# Side-chain substitutions in a nanobody against a Paenibacillus response regulatory domain

The target is a response regulatory domain-containing protein from Paenibacillus.

Target sequence: MISASKEILYIEDDELSMLTMRLIFKKKFPEFTLLEATTAKQGIEMAIKHRPFLIMLDILLPDIDGYESLQYLQRHPHTSGIPVWAVTACALSSDIRKGKEAGFERYITKPINMKNLIEWMKTHTMNAKV

Starting nanobody, numbered sequentially along the chain: QVQLVETGGGLVQPGGSLKLSCAASGSISDLDRVGWYRQAPGKQRELVATMTYDGPTYSEDSVKGRFTISRDNAKNTVYLQMNSLKPEDTAVYYCNAIDLDRGGLQYWGQGTQVTVSS

Here is the predicted structure of the unmutated complex.
């Protein structure tokens, strides 16, 4: 039985980035619960336990490389079907190309454009129902 | 439409204090995020401190513990209390507000000069 998760996981150690995401979700997506993790290890554990609708992952975390984290999530039976968006300061064209090739569904560079994120969230939820 | 006007800037000695005020022409309780940015000569504008409509705040590391953002919804005013000022705090300080109900539209004040020098 597939449960419709209302949980979205954000794995991010930067305080301003987390505050910004909380604001957006509280104001524009109150139907979703934002799960917060500040390390990749914590985030992976939460993803396996909660099986969120979407994972947003900063590639630059203090413990585990974001590409290594993505590979783990893609291989784990509880999380392999969950889309993962990169949300990161790594904005060189080579970084973006590497992210797209690695399998991030979306690669979002910081600073986060709030208008774009809101639109991408709306499109994502609309496409998932189709 | 919201207009933001900053006051309270000026010349101050190192170690001194200033309190900046930002008066809004509309209700600040309808604004999703308010904040202060600064721009020193030859540098990009940078965030100093911000507050979301429900109270949580953030301050940049260089000012953490020295600067405090607050607001008074009844007066439609945002404040920046600046303590232990240093010469590197010299900049034009800008008030900012964001309205997510209008697609993340940002409002900016004209800025107020803060100069920290002996």
């Amino acid at each position: 039985m597939i449960s419709a998760s209302k949980e979205i996981l954000y794995i991010e150690d930067d305080e301003l980035s987390m505050l910004t995401m909380r604001l957006i979700f509280k104001k524009k997506f109150p139907e979703f619960t934002l799960l917060e993790a500040t390390t990749a290890k914590q985030g992976i554990e939460m993803a396996i336990k909660h099986r969120p609708f979407l994972i947003m992952l900063d590639i630059l975390l203090p413990d585990i490389d974001g590409y290594e984290s993505l590979q783990y999530l893609q291989r784990h039976p509880h999380t392999s079907g969950i889309p993962v968006w990169a949300v990161t300061a790594c904005a060189l064209s080579s970084d973006i190309r590497k992210g797209k090739e690695a399998g991030f569904e979306r690669y979002i560079t910081k600073p986060i454009n709030m208008k774009n994120l809101i639109e991408w969230m709306k499109t994502h939820t609309m496409n998932a129902k189709v | 439409q919201v207009q933001l006007v900053e006051t309270g800037g000026g010349l101050v000695q190192p170690g001194g204090s200033l309190k900046l005020s930002c008066a809004a022409s509309g209700s600040i309780s309808d604004l999703d995020r308010v904040g202060w940015y600064r721009q020193a000569p030859g540098k990009q504008r940078e965030l100093v401190a911000t507050m979301t409509y429900d109270g949580p705040t953030y301050s940049e590391d260089s000012v953490k513990g020295r600067f405090t953002i607050s607001r008074d919804n009844a007066k439609n005013t945002v404040y920046l209390q600046m303590n232990s000022l240093k010469p590197e705090d010299t900049a034009v300080y800008y008030c900012n507000a964001i309205d997510l109900d209008r697609g993340g539209l940002q409002y900016w004040g004209q800025g107020t000069q803060v100069t920290v020098s002996s």

All structures here are computed models, and every statement about binding is a prediction drawn from them, not a measurement.

## Trial 1: Thr52Phe and Gly104Ser

In the starting nanobody, Thr52 of CDR2 rests against the target's helical residues Leu19 and Leu23, while Gly104 of CDR3 makes no lasting contact. With Thr52Phe and Gly104Ser together, the predicted hold on the target is firmer, and this variant becomes the parent sequence.

Phe52 keeps both leucines and adds Thr20. Ser104 meets the target's Met114 and Lys115 and hydrogen-bonds to the Lys115 backbone. Elsewhere, the binder's Arg33 loses its hydrogen bond to Thr20 and its packing with Leu23, and its Lys64 loses a salt bridge to Glu15. The added nonpolar cover and the new hydrogen bond may outweigh these losses, but neither substitution can be credited alone.

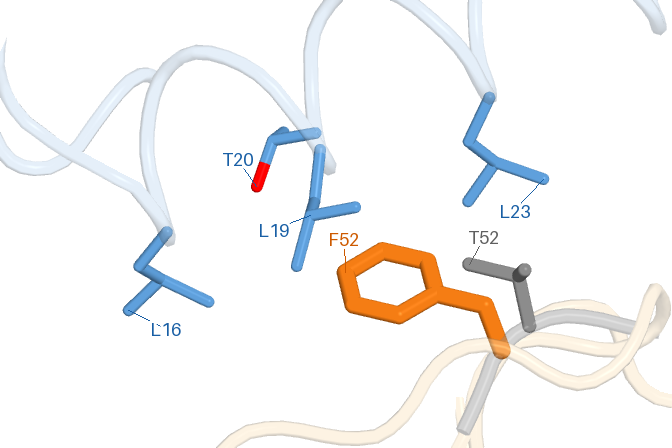
Thr52Phe beside the target's Leu16, Leu19, Thr20 and Leu23, with the old side chain gray, the new one orange and target residues blue. Here and below, any dashes link polar atoms that lie close in one sampled model; the text follows the consensus of the predictions, so the two can differ.

## Trial 2: Asp32Glu

Asp32, in CDR1, lies against the target's Leu23 and Lys27 and forms a salt bridge with that lysine. The Asp32Glu variant is predicted to bind far more weakly than the parent sequence and is discarded.

No reliable bound arrangement emerges. Since the charge is conserved, the extra methylene probably misplaces the carboxylate or crowds the site.

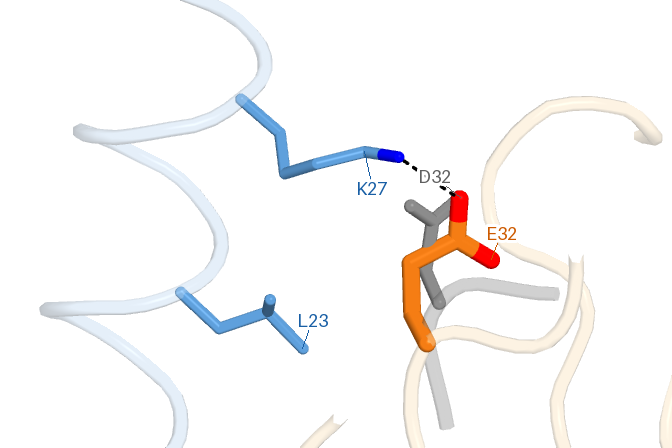
Asp32Glu with the target's Leu23 and Lys27.

## Trial 3: Tyr53Trp

Tyr53, in CDR2, also leans on the target's Leu23 and Lys27. Tyr53Trp seems to hurt predicted binding and is not kept.

Trp53 retains Leu23 but touches Lys26 in place of Lys27. The larger indole may be unable to sit where the tyrosine ring does, against the aliphatic stem of Lys27.

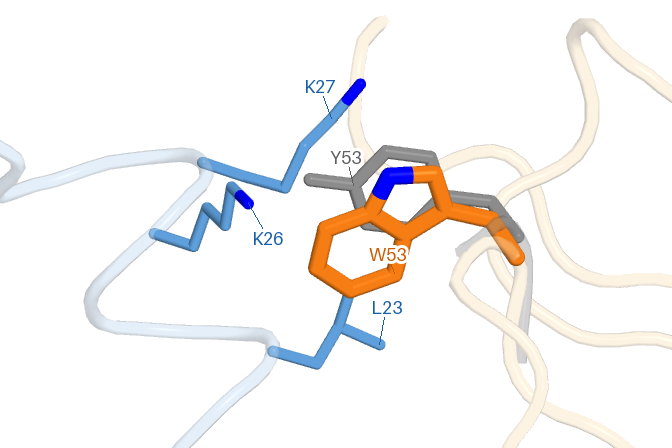
Tyr53Trp with the target's Leu23, Lys26 and Lys27.

## Trial 4: Arg33Asp

Arg33, in CDR1, now only grazes the target's Leu16, Thr20, Leu23 and Met114. After Arg33Asp, predicted binding is sharply reduced, and the parent sequence stands.

The variant cannot be placed on the target with confidence. Arginine's faint contacts do not explain so large a loss, though a short carboxylate may be costly to bury near this mostly nonpolar surface.

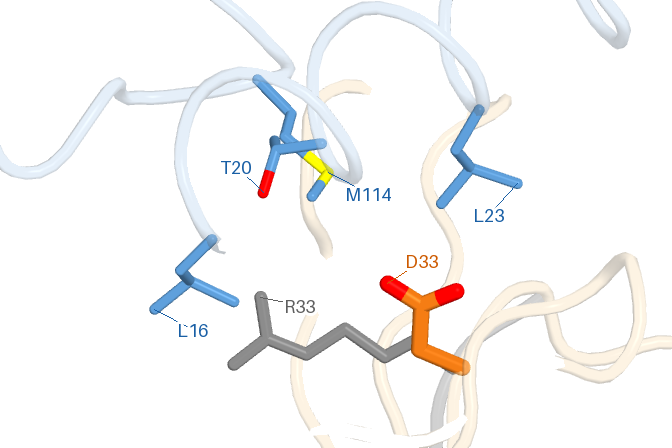
Arg33Asp, laid onto the pose of the parent sequence, with the target's Leu16, Thr20, Leu23 and Met114.

## Trial 5: Phe52Tyr and Tyr58Arg

In CDR2, Phe52 covers the target's Leu19, Thr20 and Leu23, and Tyr58 lies against Glu15 and Leu16. Phe52Tyr with Tyr58Arg is expected to weaken the complex greatly, so the pair is dropped.

The model settles on no dependable complex. A hydroxyl at position 52 could be buried without a partner, and Arg58 gives up a ring beside Leu16, even though its charge might suit Glu15. Either change could be responsible.

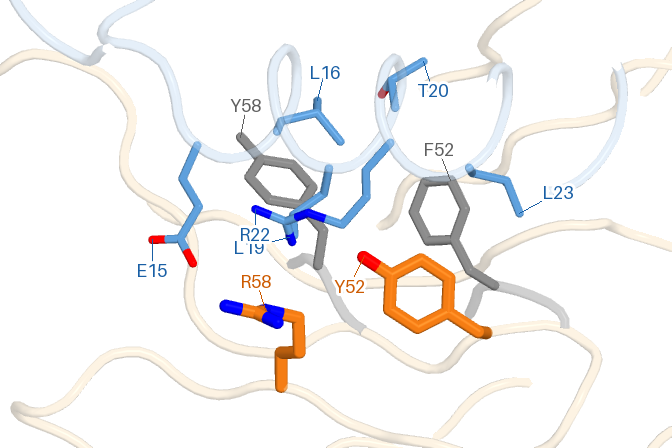
Phe52Tyr and Tyr58Arg with the target's Glu15, Leu16, Leu19, Thr20, Arg22 and Leu23.

## Trial 6: Thr57Val and Ile98Val

Thr57, in CDR2, brushes the target's Glu15 and Leu19, while Ile98, in CDR3, contacts Met114. Judged against the parent sequence, the variant with Thr57Val and Ile98Val has a looser predicted hold and is set aside.

Val57 keeps the same light touch, but Val98 falls short of the target. The binder's Leu100 loses contact with Lys27, and its Ser104 no longer nestles against Met114 and Lys115, although Lys64 regains its salt bridge to Glu15. This suggests that shortening residue 98 loosens CDR3, but the two substitutions are not separated.

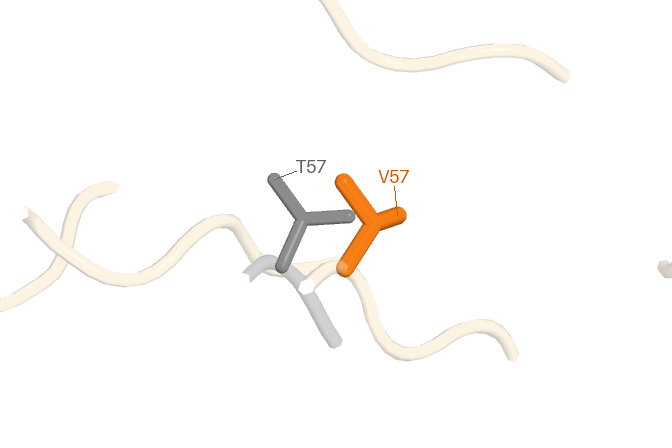
Thr57Val, with no target residue near enough to be drawn.

## Trial 7: Asp54Glu

Asp54, in CDR2, forms a salt bridge with the target's Lys26. Predicted binding of the Asp54Glu variant is weaker than that of the parent sequence, which is retained.

Glu54 preserves the salt bridge, but the neighboring Tyr53 loses its contact with the target's Leu23. Fitting in the longer acid may disturb the loop's nonpolar packing while adding nothing new.

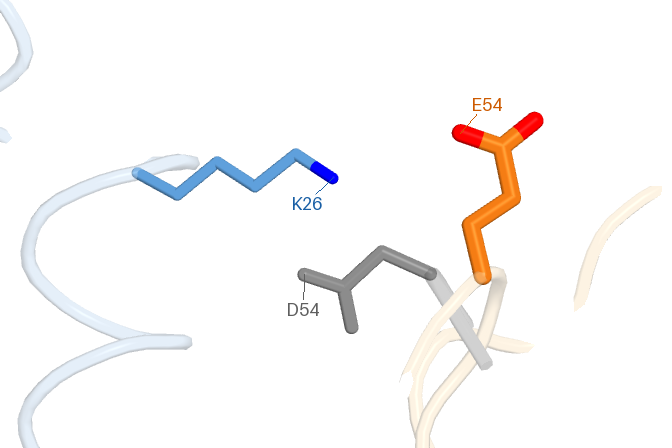
Asp54Glu with the target's Lys26.

## Trial 8: Ser104Tyr

Ser104, in CDR3, sits against the target's Met114 and Lys115 and hydrogen-bonds to the Lys115 backbone. Ser104Tyr appears to harm predicted binding and is not carried forward.

Tyr104 only skims the target's Thr20, Ile112 and Met114. The hydrogen bond is gone, and the binder's Leu100 loses contact with Lys27. A small hydroxyl side chain can probably approach the target backbone where a bulky ring cannot.

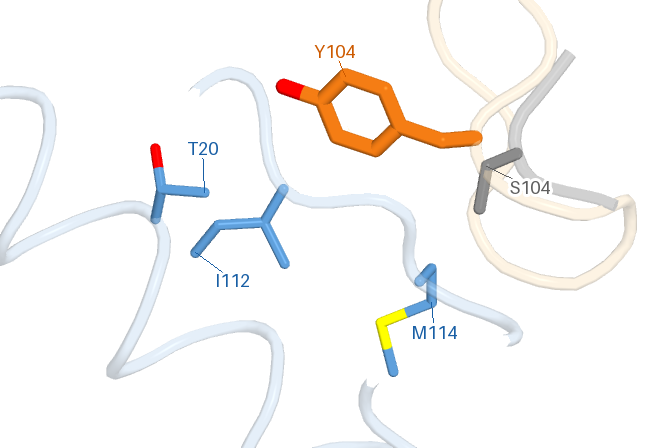
Ser104Tyr, with the parent sequence laid onto the new pose, beside the target's Thr20, Ile112 and Met114.

## Trial 9: Thr50Val

Thr50, in CDR2, makes only glancing contact with the target's Leu16. After Thr50Val, predicted binding is improved, and the variant becomes the parent sequence.

Val50 touches Leu16 just as lightly, so the contacts do not explain the gain. Exchanging a hydroxyl for a methyl preserves the shape and may make the residue easier to bury near a leucine.

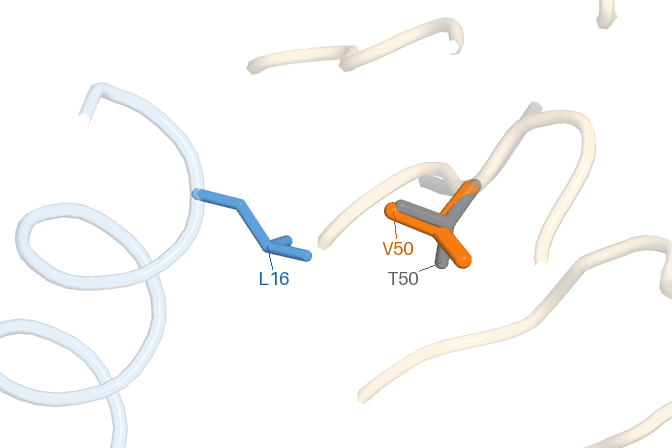
Thr50Val with the target's Leu16.

## Trial 10: Thr57Ala and Asp101Ser

Thr57, in CDR2, lightly touches the target's Glu15 and Leu19, and Asp101, in CDR3, forms a salt bridge with Lys27. Thr57Ala with Asp101Ser is expected to weaken the complex severely, and neither is kept.

No trustworthy binding geometry is found. Serine cannot supply the charge that pairs with Lys27, which is one plausible cause, but trimming residue 57 may matter as well.

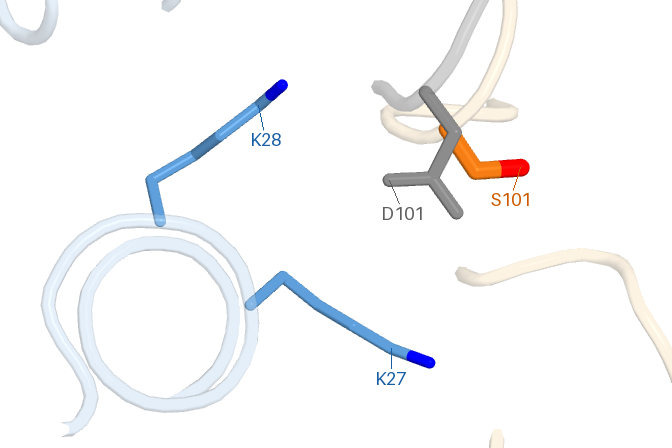
Asp101Ser with the target's Lys27 and Lys28.

## Trial 11: Asp32Gln and Pro56Leu

Asp32, in CDR1, touches the target's Leu23 and pairs with Lys27, while Pro56, in CDR2, rests on Leu19. With Asp32Gln and Pro56Leu, the predicted hold is far looser than that of the parent sequence, and the variant is discarded.

Its position on the target is too uncertain to read contacts from. Glutamine adds the length already disfavored in trial 2 and also removes the charge. Replacing proline may make CDR2 more flexible, but that effect is not isolated.

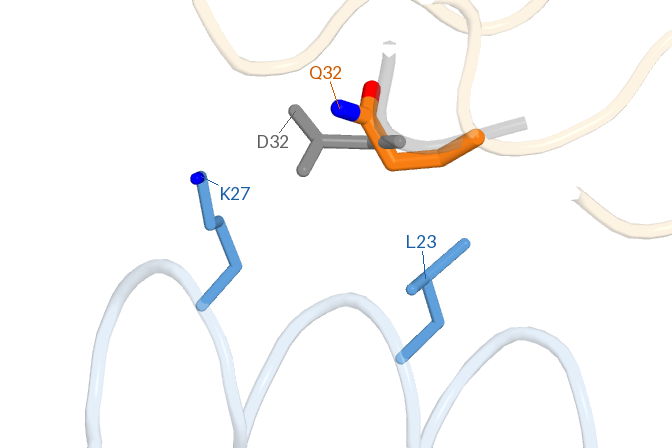
Asp32Gln with the target's Leu23 and Lys27.

## Trial 12: Phe52Ser and Tyr53Val

In CDR2, Phe52 now spans the target's Leu16, Leu19, Thr20 and Leu23, and Tyr53 covers Leu23 and Lys27. The variant with Phe52Ser and Tyr53Val is predicted to bind much more weakly than the parent sequence and is dropped.

The model yields no credible complex. Removing both rings probably uncovers much of the leucine-rich helix face, although the share of each is unknown.

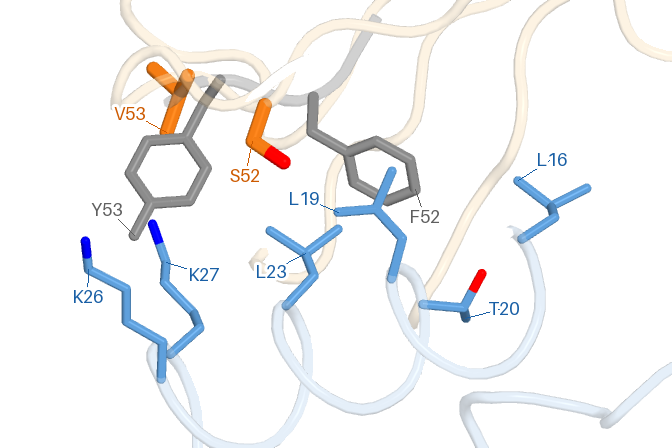
Phe52Ser and Tyr53Val with the target's Leu16, Leu19, Thr20, Leu23, Lys26 and Lys27.

## Trial 13: Asp54Tyr

Asp54, in CDR2, still engages the target through its salt bridge to Lys26. Asp54Tyr seems to help predicted binding, and this variant becomes the parent sequence.

Tyr54 gives up the salt bridge but lies against the target's Arg22, Leu23 and Lys26 and hydrogen-bonds to the backbone of Leu19. Arginine and lysine have long aliphatic stems that can support a ring. That broad contact and the hydrogen bond are probably worth more than the ion pair offered by either aspartate or glutamate.

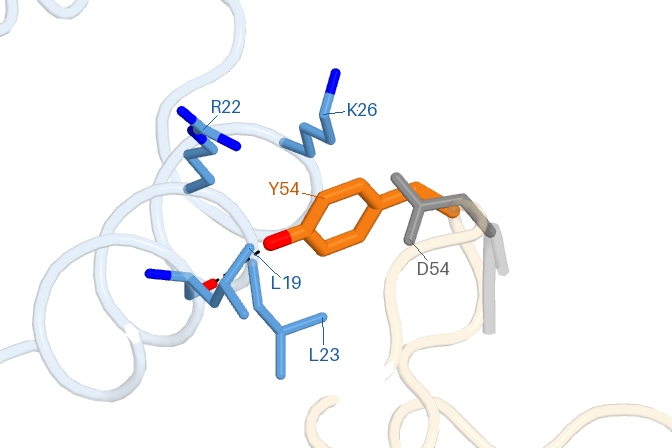
Asp54Tyr with the target's Leu19, Arg22, Leu23 and Lys26.

## Trial 14: Ile98Arg

Ile98, in CDR3, is now in only marginal contact with the target's Met114. Following Ile98Arg, predicted binding is greatly reduced, so the parent sequence is retained.

No convincing bound arrangement results. The slight contact lost hardly accounts for this, but a long cation may fit poorly beside a methionine on a lysine-rich face, or may disturb CDR3 itself.

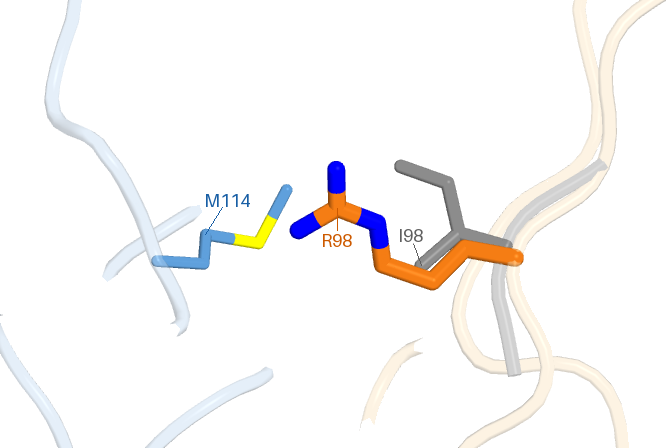
Ile98Arg, laid onto the pose of the parent sequence, with the target's Met114.

## Trial 15: Thr57Gly

Thr57, in CDR2, remains at the fringe of the interface, grazing the target's Glu15 and Leu19. Thr57Gly is expected to weaken the complex greatly and is not adopted.

Gly57 makes no persistent contact, and the nanobody shifts on the target. Its Phe52 leaves Leu16, and its Tyr53 leaves Leu23 and Lys27. In the new position, its Arg33 hydrogen-bonds to Thr20, and its Tyr37 and Arg45 meet the target's Pro111, evidently without compensating. Glycine's backbone freedom may unsettle the loop that presents the aromatic rings.

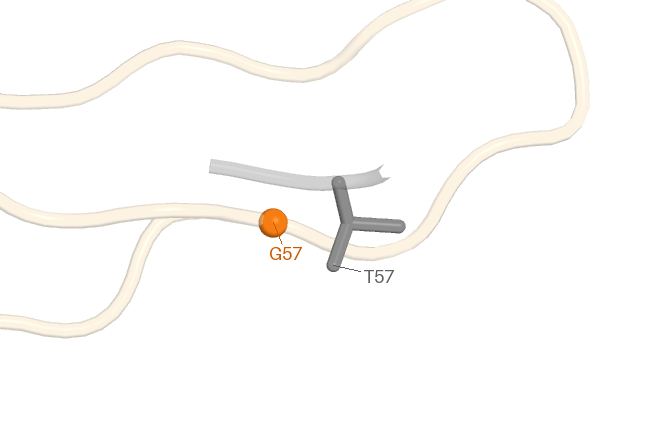
Thr57Gly, with no target residue within drawing range.

## Trial 16: Thr57Lys

The same CDR2 threonine, lightly touching the target's Glu15 and Leu19, is replaced in Thr57Lys. The predicted hold is neither firmer nor looser than that of the parent sequence, which stays in place.

Lys57 brushes the same residues and forms no salt bridge with Glu15. Taken with the glycine result, this suggests that position 57 serves the shape of the loop more than any specific target contact.

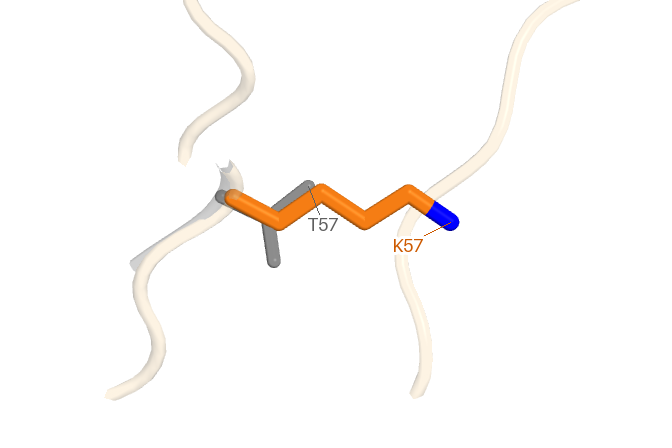
Thr57Lys, with no target residue close enough to appear.

## Trial 17: Arg33Phe

Arg33, in CDR1, skims the target's Leu23 and Met114. Predicted binding of the Arg33Phe variant is weaker than that of the parent sequence, and it is set aside.

Phe33 touches the same residues just as faintly, and the binder's framework residue Leu47 gains contact with the target's Leu16. These contacts do not explain the loss. Since both an acid and a ring fare worse, arginine may contribute through its charge or by supporting neighboring loops.

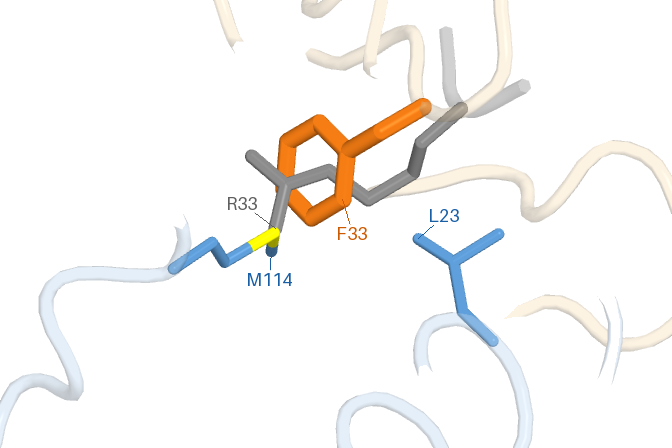
Arg33Phe with the target's Leu23 and Met114.

## Trial 18: Tyr54Gly

Tyr54, in CDR2, lies against the target's Arg22, Leu23 and Lys26 and hydrogen-bonds to the Leu19 backbone. Tyr54Gly appears to hurt predicted binding severely and is discarded.

Gly54 has no stable contact with the target. The binder's Tyr53 also loses Leu23 and Lys27, and its Pro56 loses Leu19. The tyrosine at position 54 probably both grips the helix and holds its neighbors in place.

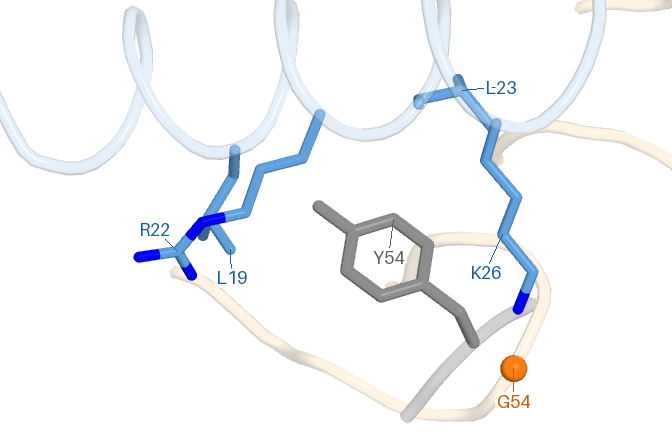
Tyr54Gly with the target's Leu19, Arg22, Leu23 and Lys26.

## The best design and what the target wants

The best design is the variant from trial 13, carrying Thr50Val, Thr52Phe, Asp54Tyr and Gly104Ser. It is predicted to bind far better than the starting nanobody, and its interface is modeled with confidence.

Final sequence: QVQLVETGGGLVQPGGSLKLSCAASGSISDLDRVGWYRQAPGKQRELVAVMFYYGPTYSEDSVKGRFTISRDNAKNTVYLQMNSLKPEDTAVYYCNAIDLDRGSLQYWGQGTQVTVSS

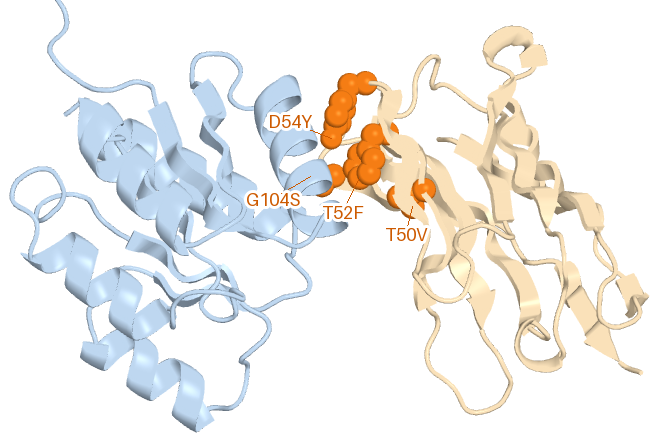
The whole final complex, with the target pale blue, the binder pale orange and the side chains that differ from the start as orange spheres.

The predictions favor a binder that covers the target's helical Leu16, Leu19 and Leu23 with rings. CDR2 supplies Phe52 across the leucines, Tyr53 against Leu23 and Lys27, and Tyr54 against Arg22, Leu23 and Lys26, with a hydrogen bond to the Leu19 backbone. Pro56 and Tyr58 extend this cover along Leu19, Leu16 and Glu15, and valine is preferred to threonine at position 50.

The target's lysines appear to want different partners. Lys26 is better served by tyrosine than by an acid, whereas Lys27 pairs with the binder's Asp32 and Asp101, and the short aspartate is clearly favored at position 32. In CDR3, Leu100 provides a nonpolar link between the target's Leu23, Lys27 and Met114, with a backbone hydrogen bond to Lys28, while the small Ser104 fits against Lys115.

The predictions disfavor extra bulk at binder positions 32, 53 and 104, glycine at 54 or 57, and the loss of both rings at 52 and 53. They also favor keeping Arg33 and Ile98, which contact the target only lightly yet fare worse in every replacement tried.